Biochemist: The target is a SnoaL-like domain-containing protein from Bacillaceae, possibly just one domain of it: MTFRQALTFHLNSVMKKNITDFDSTIHPVSISLVLGNGKLIQSREEFIRFHEDWFADNDWCIEFEVINTRETEQMASALLYVHYDDFDEKGNPYQLNYYLHLLFENVNGKWLLVFDQNTNIR

The starting minibinder is: NIEGFNPNAFRGPEFLKGIDDYKFEDPEDEEFMEELLGIIQELEAEVSAKEAEGVSDKDPEFRELQYRLYEAKKTLAKFFRAREGVPI

This is the structural model for those sequences.
């Protein structure tokens, strides 16, 4: 599987809210998530649980645009523009935009996510 | 709408992790969260009682209760996501 195929599979797992597919793209030991508010998550179990809970909500939609990628034999990165549509607790629609930076490691021919960073666009 | 809800969603301690660390600028937000947590606690107790009685997951009253709990937890998650952002 090429890096671009692995990246596409990972992004599709988010858009389709498929936690099994999503989990399969995450490094088994090493994952770091930096949220747009600066919080850091390094527990794989916590990382997966947050996404599982987020995917259980059928109301939101997300779109990705690949800005650039960089690839070596062992590591690859993608910078993405993210557009997110959701509703708050009162049912009011809102939109969020992020730069999303993803870093993947090649582990025996599999591209697995090791770093996930969100930066709010303001 | 009951279609597509996951009765096991929002189960882990991670869902509520750090809730005591949130600071609310708006007193209405603090009141909302306290009321919603109370509703969730009551619904969790009702679900636990049905489970202890061995009520089938196909029972309409039990499914409605699970749905109400799911909806309450989803509302709390939306409350936090709107203020803290989403885990992408």
């Amino acid at each position: 599987m090429t890096f671009r195929q692995a990246l596409t599979f990972h992004l599709n797992s988010v858009m389709k809210k498929n936690i099994t597919d999503f989990d399969s793209t995450i490094h088994p030991v090493s994952i770091s998530l930096v949220l747009g508010n600066g919080k850091l998550i390094q527990s794989r179990e916590e990382f997966i649980r947050f996404h599982e809970d987020w995917f259980a909500d059928n109301d939101w939609c997300i779109e990705f645009e690949v800005i650039n990628t960089r690839e070596t034999e062992q590591m690859a990165s993608a910078l993405l523009y993210v557009h997110y549509d959701d509703f708050d607790e009162k049912g009011n629609p809102y939109q969020l935009n992020y730069y999303l930076h993803l870093l993947f490691e090649n582990v025996n021919g599999k591209w697995l996510l090791v770093f996930d960073q969100n930066t709010n666009i303001r | 709408n009951i279609e597509g809800f996951n009765p096991n969603a929002f189960r882990g301690p991670e869902f509520l992790k750090g809730i005591d660390d949130y600071k609310f600028e708006d007193p209405e937000d603090e009141e909302f969260m306290e009321e919603l947590l109370g509703i969730i606690q009551e619904l969790e107790a009702e679900v636990s009682a049905k489970e202890a009685e061995g009520v089938s997951d196909k029972d309409p009253e039990f499914r409605e209760l699970q749905y109400r709990l799911y909806e309450a937890k989803k509302t709390l998650a939306k409350f936090f996501r709107a203020r803290e952002g989403v885990p992408i």

Structural biologist: Every structure and change in binding we discuss is computed, not measured.

Biochemist: What does Val86Ala, in the binder's tail, do to predicted binding?

Structural biologist: Essentially nothing, so we keep the starting design. Valine rests against the target's Trp54, Tyr84 and Tyr98. Alanine still reaches the first two and keeps the backbone hydrogen bond to Tyr98, so valine's extra methyl groups seem dispensable.

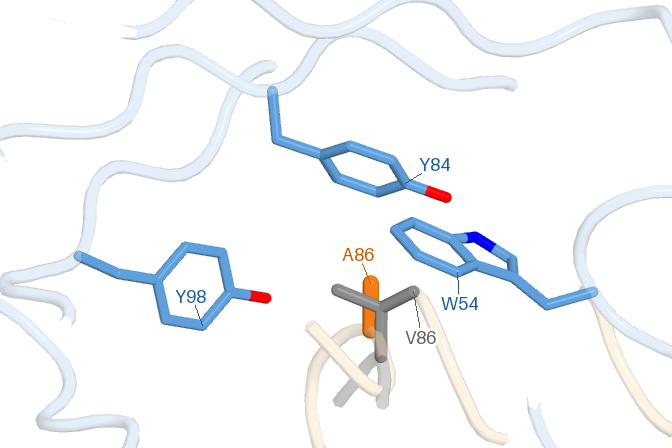
Val86Ala beside target Trp54, Tyr84 and Tyr98, with the old side chain gray, the new one orange and target residues blue. Throughout, dashed lines are the polar contacts of just the one model drawn; a bond that most other predictions lack is treated as absent in the text.

Biochemist: Suppose I say Lys74Tyr/Phe79Arg, in the binder's second helix, improves binding. Do you agree?

Structural biologist: No, it is predicted to be about equal. Position 74 trades a salt bridge with target Asp59 for hydrogen bonds to Asp57 and Asp59. Arg79 adds a salt bridge to target Glu89, which phenylalanine only leans on. Both new side chains suit this acidic surface, but gains and losses may cancel.

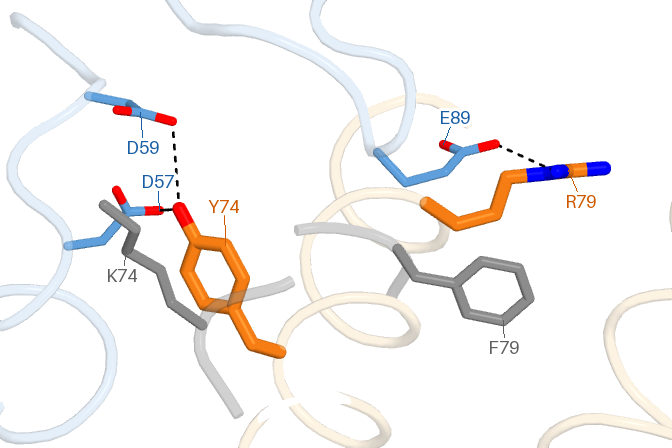
Lys74Tyr/Phe79Arg with target Asp57, Asp59 and Glu89.

Biochemist: Should Glu14Gly/Arg81Lys bind worse than the best design so far?

Structural biologist: No, the prediction is about the same. In the binder's opening loop, glycine gives up most of the contact with target Arg49, while neighboring Phe15 gains contacts. In the second helix, lysine retains arginine's salt bridges to target Asp57 and Asp86, and swaps contact with Trp54 for a hydrogen bond to Tyr84. Preserving the charge probably cushions the change.

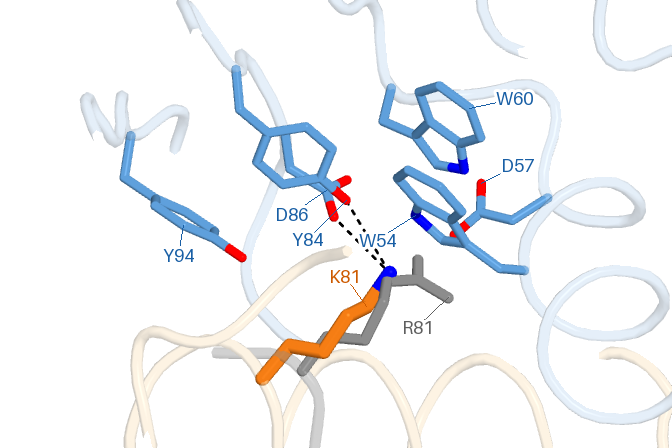
Arg81Lys among target Trp54, Asp57, Tyr84 and Asp86.

Biochemist: How does Phe10Asn/Pro87Arg affect binding?

Structural biologist: It is computed to stay level. In the opening loop, asparagine loses phenylalanine's hold on target Asp53 and only grazes Ala56. In the tail, arginine gives up proline's contacts with target Phe50, His51 and Trp54, making a backbone hydrogen bond to Asn118 instead. Binder Phe15 now meets Phe50, which may compensate.

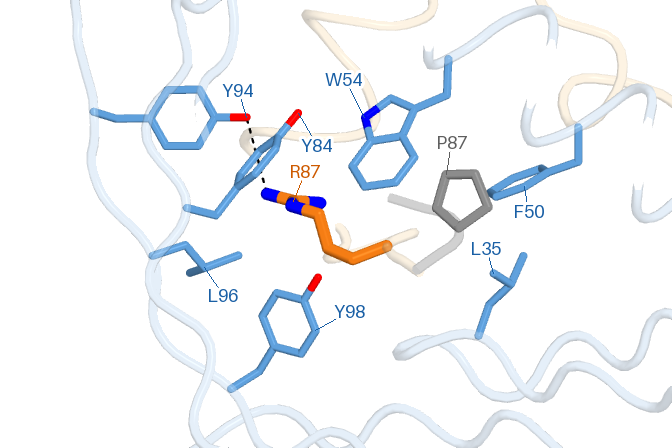
Pro87Arg near target Phe50, Trp54 and Tyr98.

Biochemist: My claim is that Ala9Leu/Thr75His is a better binder. Agreed?

Structural biologist: No, the predictions put it about even. Alanine in the opening loop hardly reaches the target, whereas leucine lies against its Glu52 and Ala56. In the second helix, histidine touches target Glu89 just as threonine does. The extra contact apparently adds little.

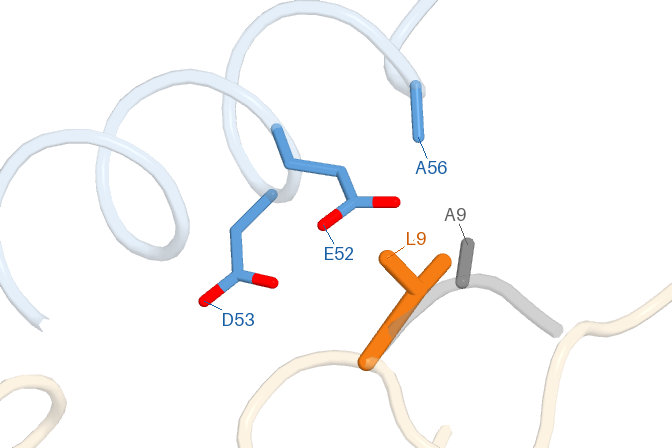
Ala9Leu beside target Glu52, Asp53 and Ala56.

Biochemist: Would we expect Phe10Ala/Glu84Val to bind worse?

Structural biologist: No, about the same. Binder position 10 lets go of the target, and at the end of the second helix, valine replaces a hydrogen bond to target Asn37 with simple contact. Neither original side chain looks essential in this design.

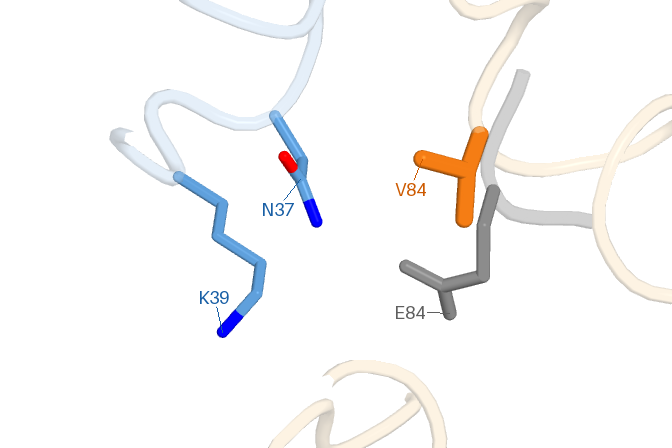
Glu84Val near target Asn37 and Lys39.

Biochemist: What follows from Ile88Gln, at the binder's last residue?

Structural biologist: Predicted binding is unchanged. Isoleucine nestles among the target's Trp54, Ile62, Tyr98 and Leu100, with a backbone hydrogen bond to His51. Glutamine retains only the two aromatic neighbors but hydrogen-bonds to Tyr98, perhaps making up for the lost hydrophobic contact.

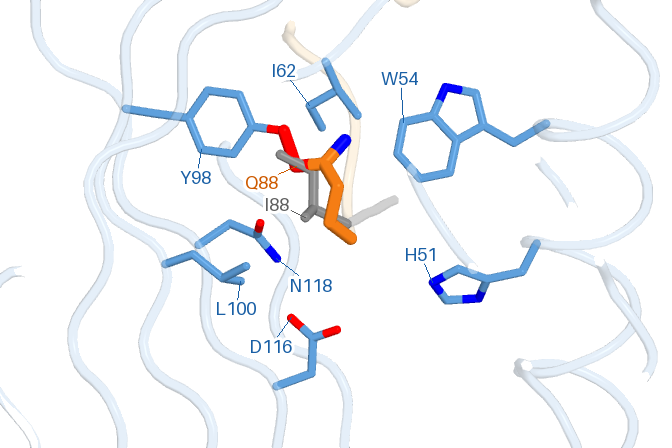
Ile88Gln among target His51, Trp54, Ile62, Tyr98 and Leu100.

Biochemist: Say Val86Ile/Ile88Phe beats the best design so far. Is that fair?

Structural biologist: No, it comes out about equal in the predictions. Both tail residues grow, yet touch less: Ile86 keeps only target Tyr98, and Phe88 leaves isoleucine's pocket for target Phe50. The contacts don't explain why this costs nothing. We still carry the starting design.

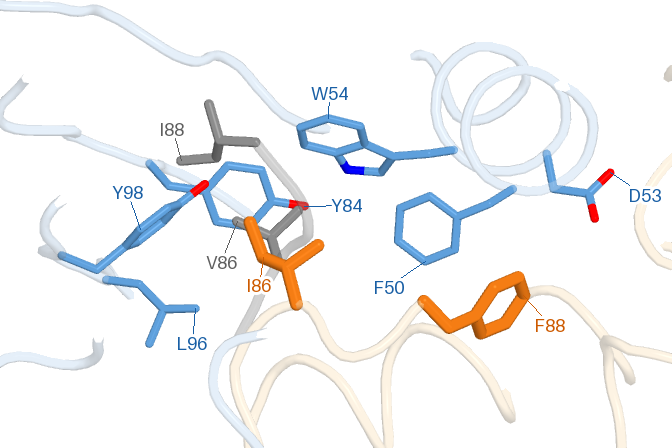
Val86Ile/Ile88Phe near target Phe50, Trp54 and Tyr98, with the old binder laid onto the new pose.

Biochemist: Should Gly4Asp weaken binding?

Structural biologist: No, it is predicted to bind better, and becomes the best design so far. Glycine in the opening loop just brushes target Asn58, and aspartate makes no lasting contact, so the interface offers no explanation. Replacing glycine might restrict the loop's flexibility, but that is a guess.

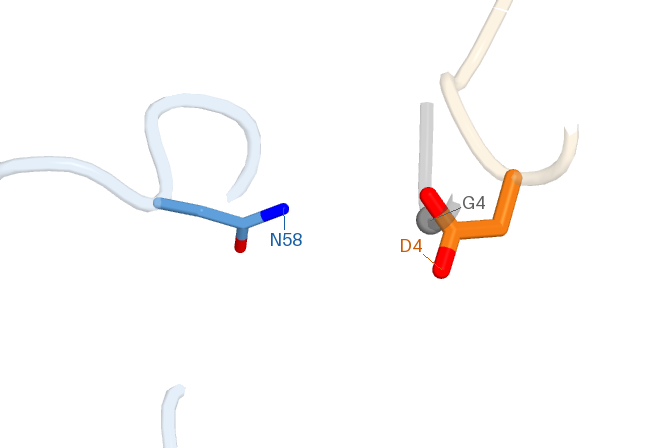
Gly4Asp near target Asn58.

Biochemist: What consequence does Lys78Met/Gly85Leu have?

Structural biologist: Predicted binding weakens, so we drop it. Lys78, in the second helix, forms salt bridges with the target's Asp57, Asp59 and Asp86. Uncharged methionine forfeits these and lies against Phe87, Asp88 and Glu89. In the tail, Leu85 gains a backbone hydrogen bond to target Asn37, where glycine makes little contact. Losing the charge is a plausible cause, though replacing glycine could also strain the tail.

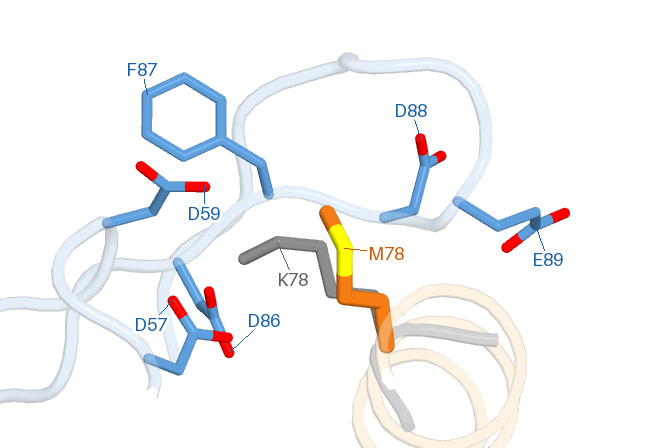
Lys78Met with target Asp57, Asp59, Asp86, Phe87, Asp88 and Glu89.

Biochemist: I propose that Lys58Asp/Ala82Tyr is a better binder. Do you agree?

Structural biologist: Yes, it is predicted to bind better, and we carry both substitutions forward. Binder position 58, in a loop, stays clear of the target either way. Tyr82, in the second helix, meets the same target residues as alanine, Asp88 and Tyr94, and its ring may cover them more fully. Binder Asp4 also gains a backbone hydrogen bond to target Asn58. Neither substitution can be credited alone.

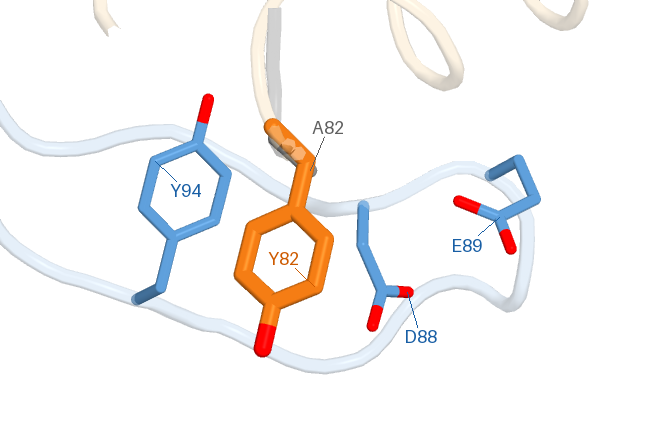
Ala82Tyr beside target Asp88, Glu89 and Tyr94.

Biochemist: Should Val86Ala/Ile88Gln bind worse than the best design so far?

Structural biologist: No, the computed binding is stronger, and this variant takes over. In the current design, Val86 touches target Tyr84 and Tyr98. Ala86 instead sits against Tyr98 and Asn118, and its backbone hydrogen-bonds to Gly36 and Asn120. Gln88 gives up target Ile62 but keeps Trp54, reaches Phe64 and Leu100, and adds hydrogen bonds to Tyr98 and, through its backbone, His51. Binder Glu84 also pairs its backbone with that of target Asn37.

Each substitution alone is neutral in the starting design. Together they may let the tail settle into more hydrogen bonds, though the substitutions already carried could matter too.

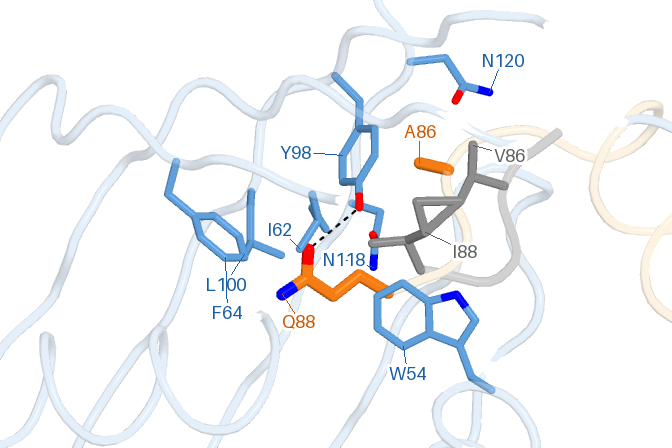
Val86Ala/Ile88Gln among target Trp54, Phe64, Tyr98, Leu100, Asn118 and Asn120.

Biochemist: What does Ala9Ile/Phe10Met do?

Structural biologist: It weakens predicted binding and is set aside. In the opening loop, isoleucine makes fuller contact than alanine, with target Glu52, Asp53 and Ala56, and methionine preserves phenylalanine's contacts with Asp53. Farther off, hydrogen bonds from binder Arg81 to target Tyr84 and from binder Glu84 to the Asn37 backbone disappear. The local contacts don't account for the decline.

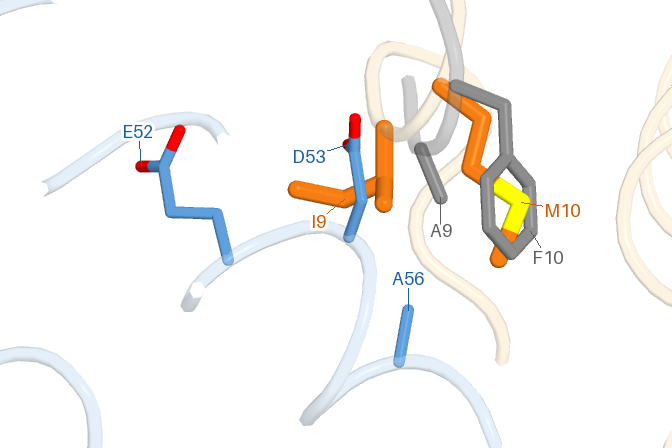
Ala9Ile/Phe10Met beside target Glu52, Asp53 and Ala56.

Biochemist: And the claim that Ala9Ile alone improves on the best design so far?

Structural biologist: I disagree; it is predicted to be about equal. Isoleucine makes the same new contacts, while binder Tyr70 loses its hold on target Ala56. This points to Phe10Met, or the combination, in the previous decline, even though earlier variants tolerate losing that phenylalanine.

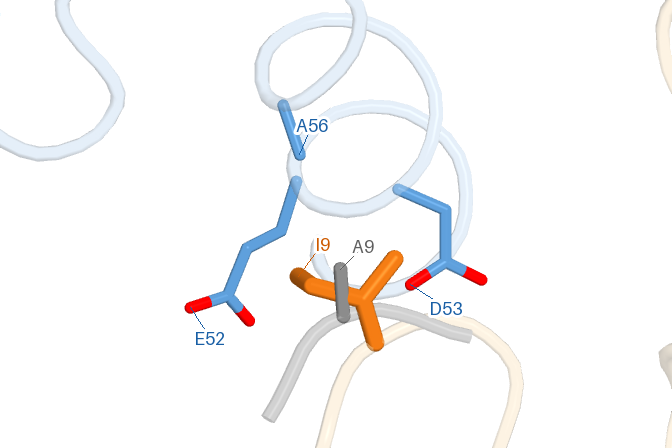
Ala9Ile with target Glu52, Asp53 and Ala56.

Biochemist: Should Ala9Ile/Leu16Glu bind worse?

Structural biologist: Yes, that is the prediction, so we drop it. Ile9 touches target Glu52 and Ala56, and neither residue at loop position 16 engages the target. However, binder Glu14 loses contact with target Glu46 and its salt bridge to Arg49. Since Ala9Ile alone is neutral, the added charge at 16 may unsettle the loop.

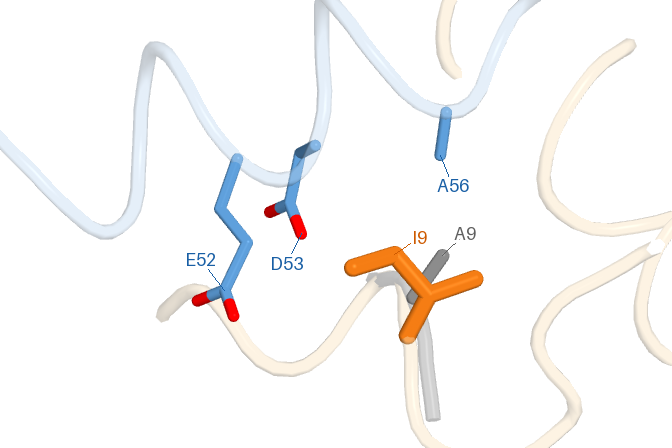
Ala9Ile near target Glu52, Asp53 and Ala56.

Biochemist: What effect does Pro27Glu have, in the binder's first helix?

Structural biologist: No appreciable one on predicted binding. Neither residue holds on to the target. Binder Glu28 gains a salt bridge to target Lys90, but binder Glu14 comes near the like-charged target Glu46, and the two effects may offset each other.

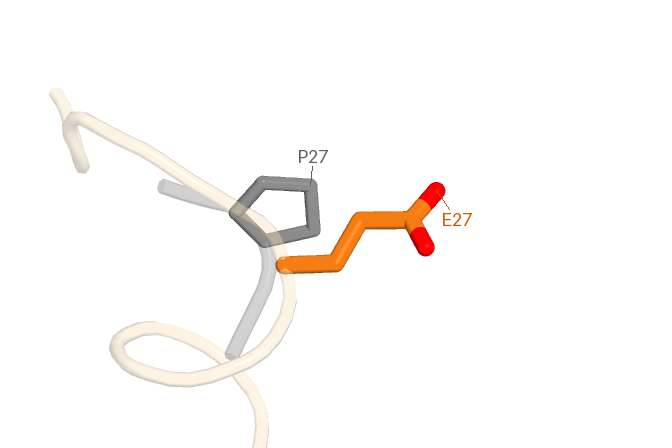
Pro27Glu, with no target residue close enough to be drawn.

Biochemist: Suppose Gly38Asp/Glu53Gln is the better binder. Agree or disagree?

Structural biologist: Disagree; the prediction is about equal. Both positions lie in the binder's first helix and stay off the interface before and after. Binder Arg81 shifts its contacts with target Trp54 and Tyr84, to no evident effect.

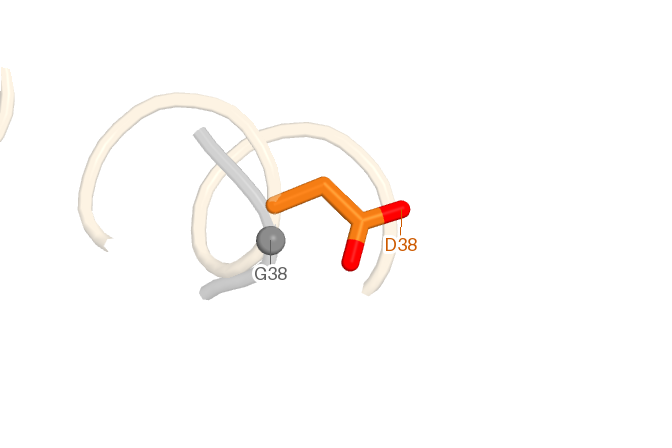
Gly38Asp, with no target residue near enough to be drawn.

Biochemist: Which design is best overall?

Structural biologist: The one carrying Gly4Asp/Lys58Asp/Ala82Tyr/Val86Ala/Ile88Gln. It is predicted to bind far better than the start, and its interface is modelled with confidence: NIEDFNPNAFRGPEFLKGIDDYKFEDPEDEEFMEELLGIIQELEAEVSAKEAEGVSDDDPEFRELQYRLYEAKKTLAKFFRYREGAPQ

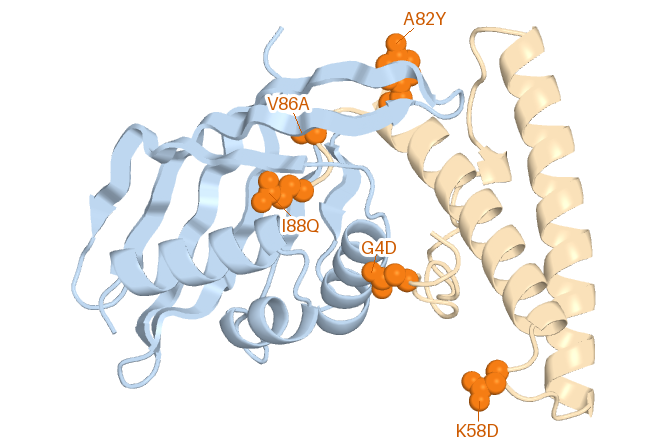
The final complex, with the target pale blue, the binder pale orange and side chains that differ from the start as orange spheres.

Biochemist: So what does this target want from a binder?

Structural biologist: The predictions favor positive charge along the second helix, facing the target's acidic patch. Binder Lys78 and Arg81 bridge to Asp57 and Asp86, Lys74 and Lys78 to Asp59, and Arg83 to Glu89. Lysine at 81 and tyrosine at 74 appear tolerated. Tyrosine at 82 fits against target Asp88 and Tyr94, though its benefit is seen only alongside Asp58 in the binder.

They also favor a tail that combines hydrogen bonds with contact around the target's Trp54 and Tyr98: a small residue at 86 together with glutamine at 88, with Pro87 lying against the aromatic rings. In the opening loop, aspartate is preferred to glycine at 4, for unclear reasons.

Extra bulk at 9, 86 or 88 brings no predicted gain, nor do the substitutions tried in the first helix. The predictions argue against removing the charge at 78 while enlarging Gly85, and against pairing Ile9 with methionine at 10 or glutamate at 16.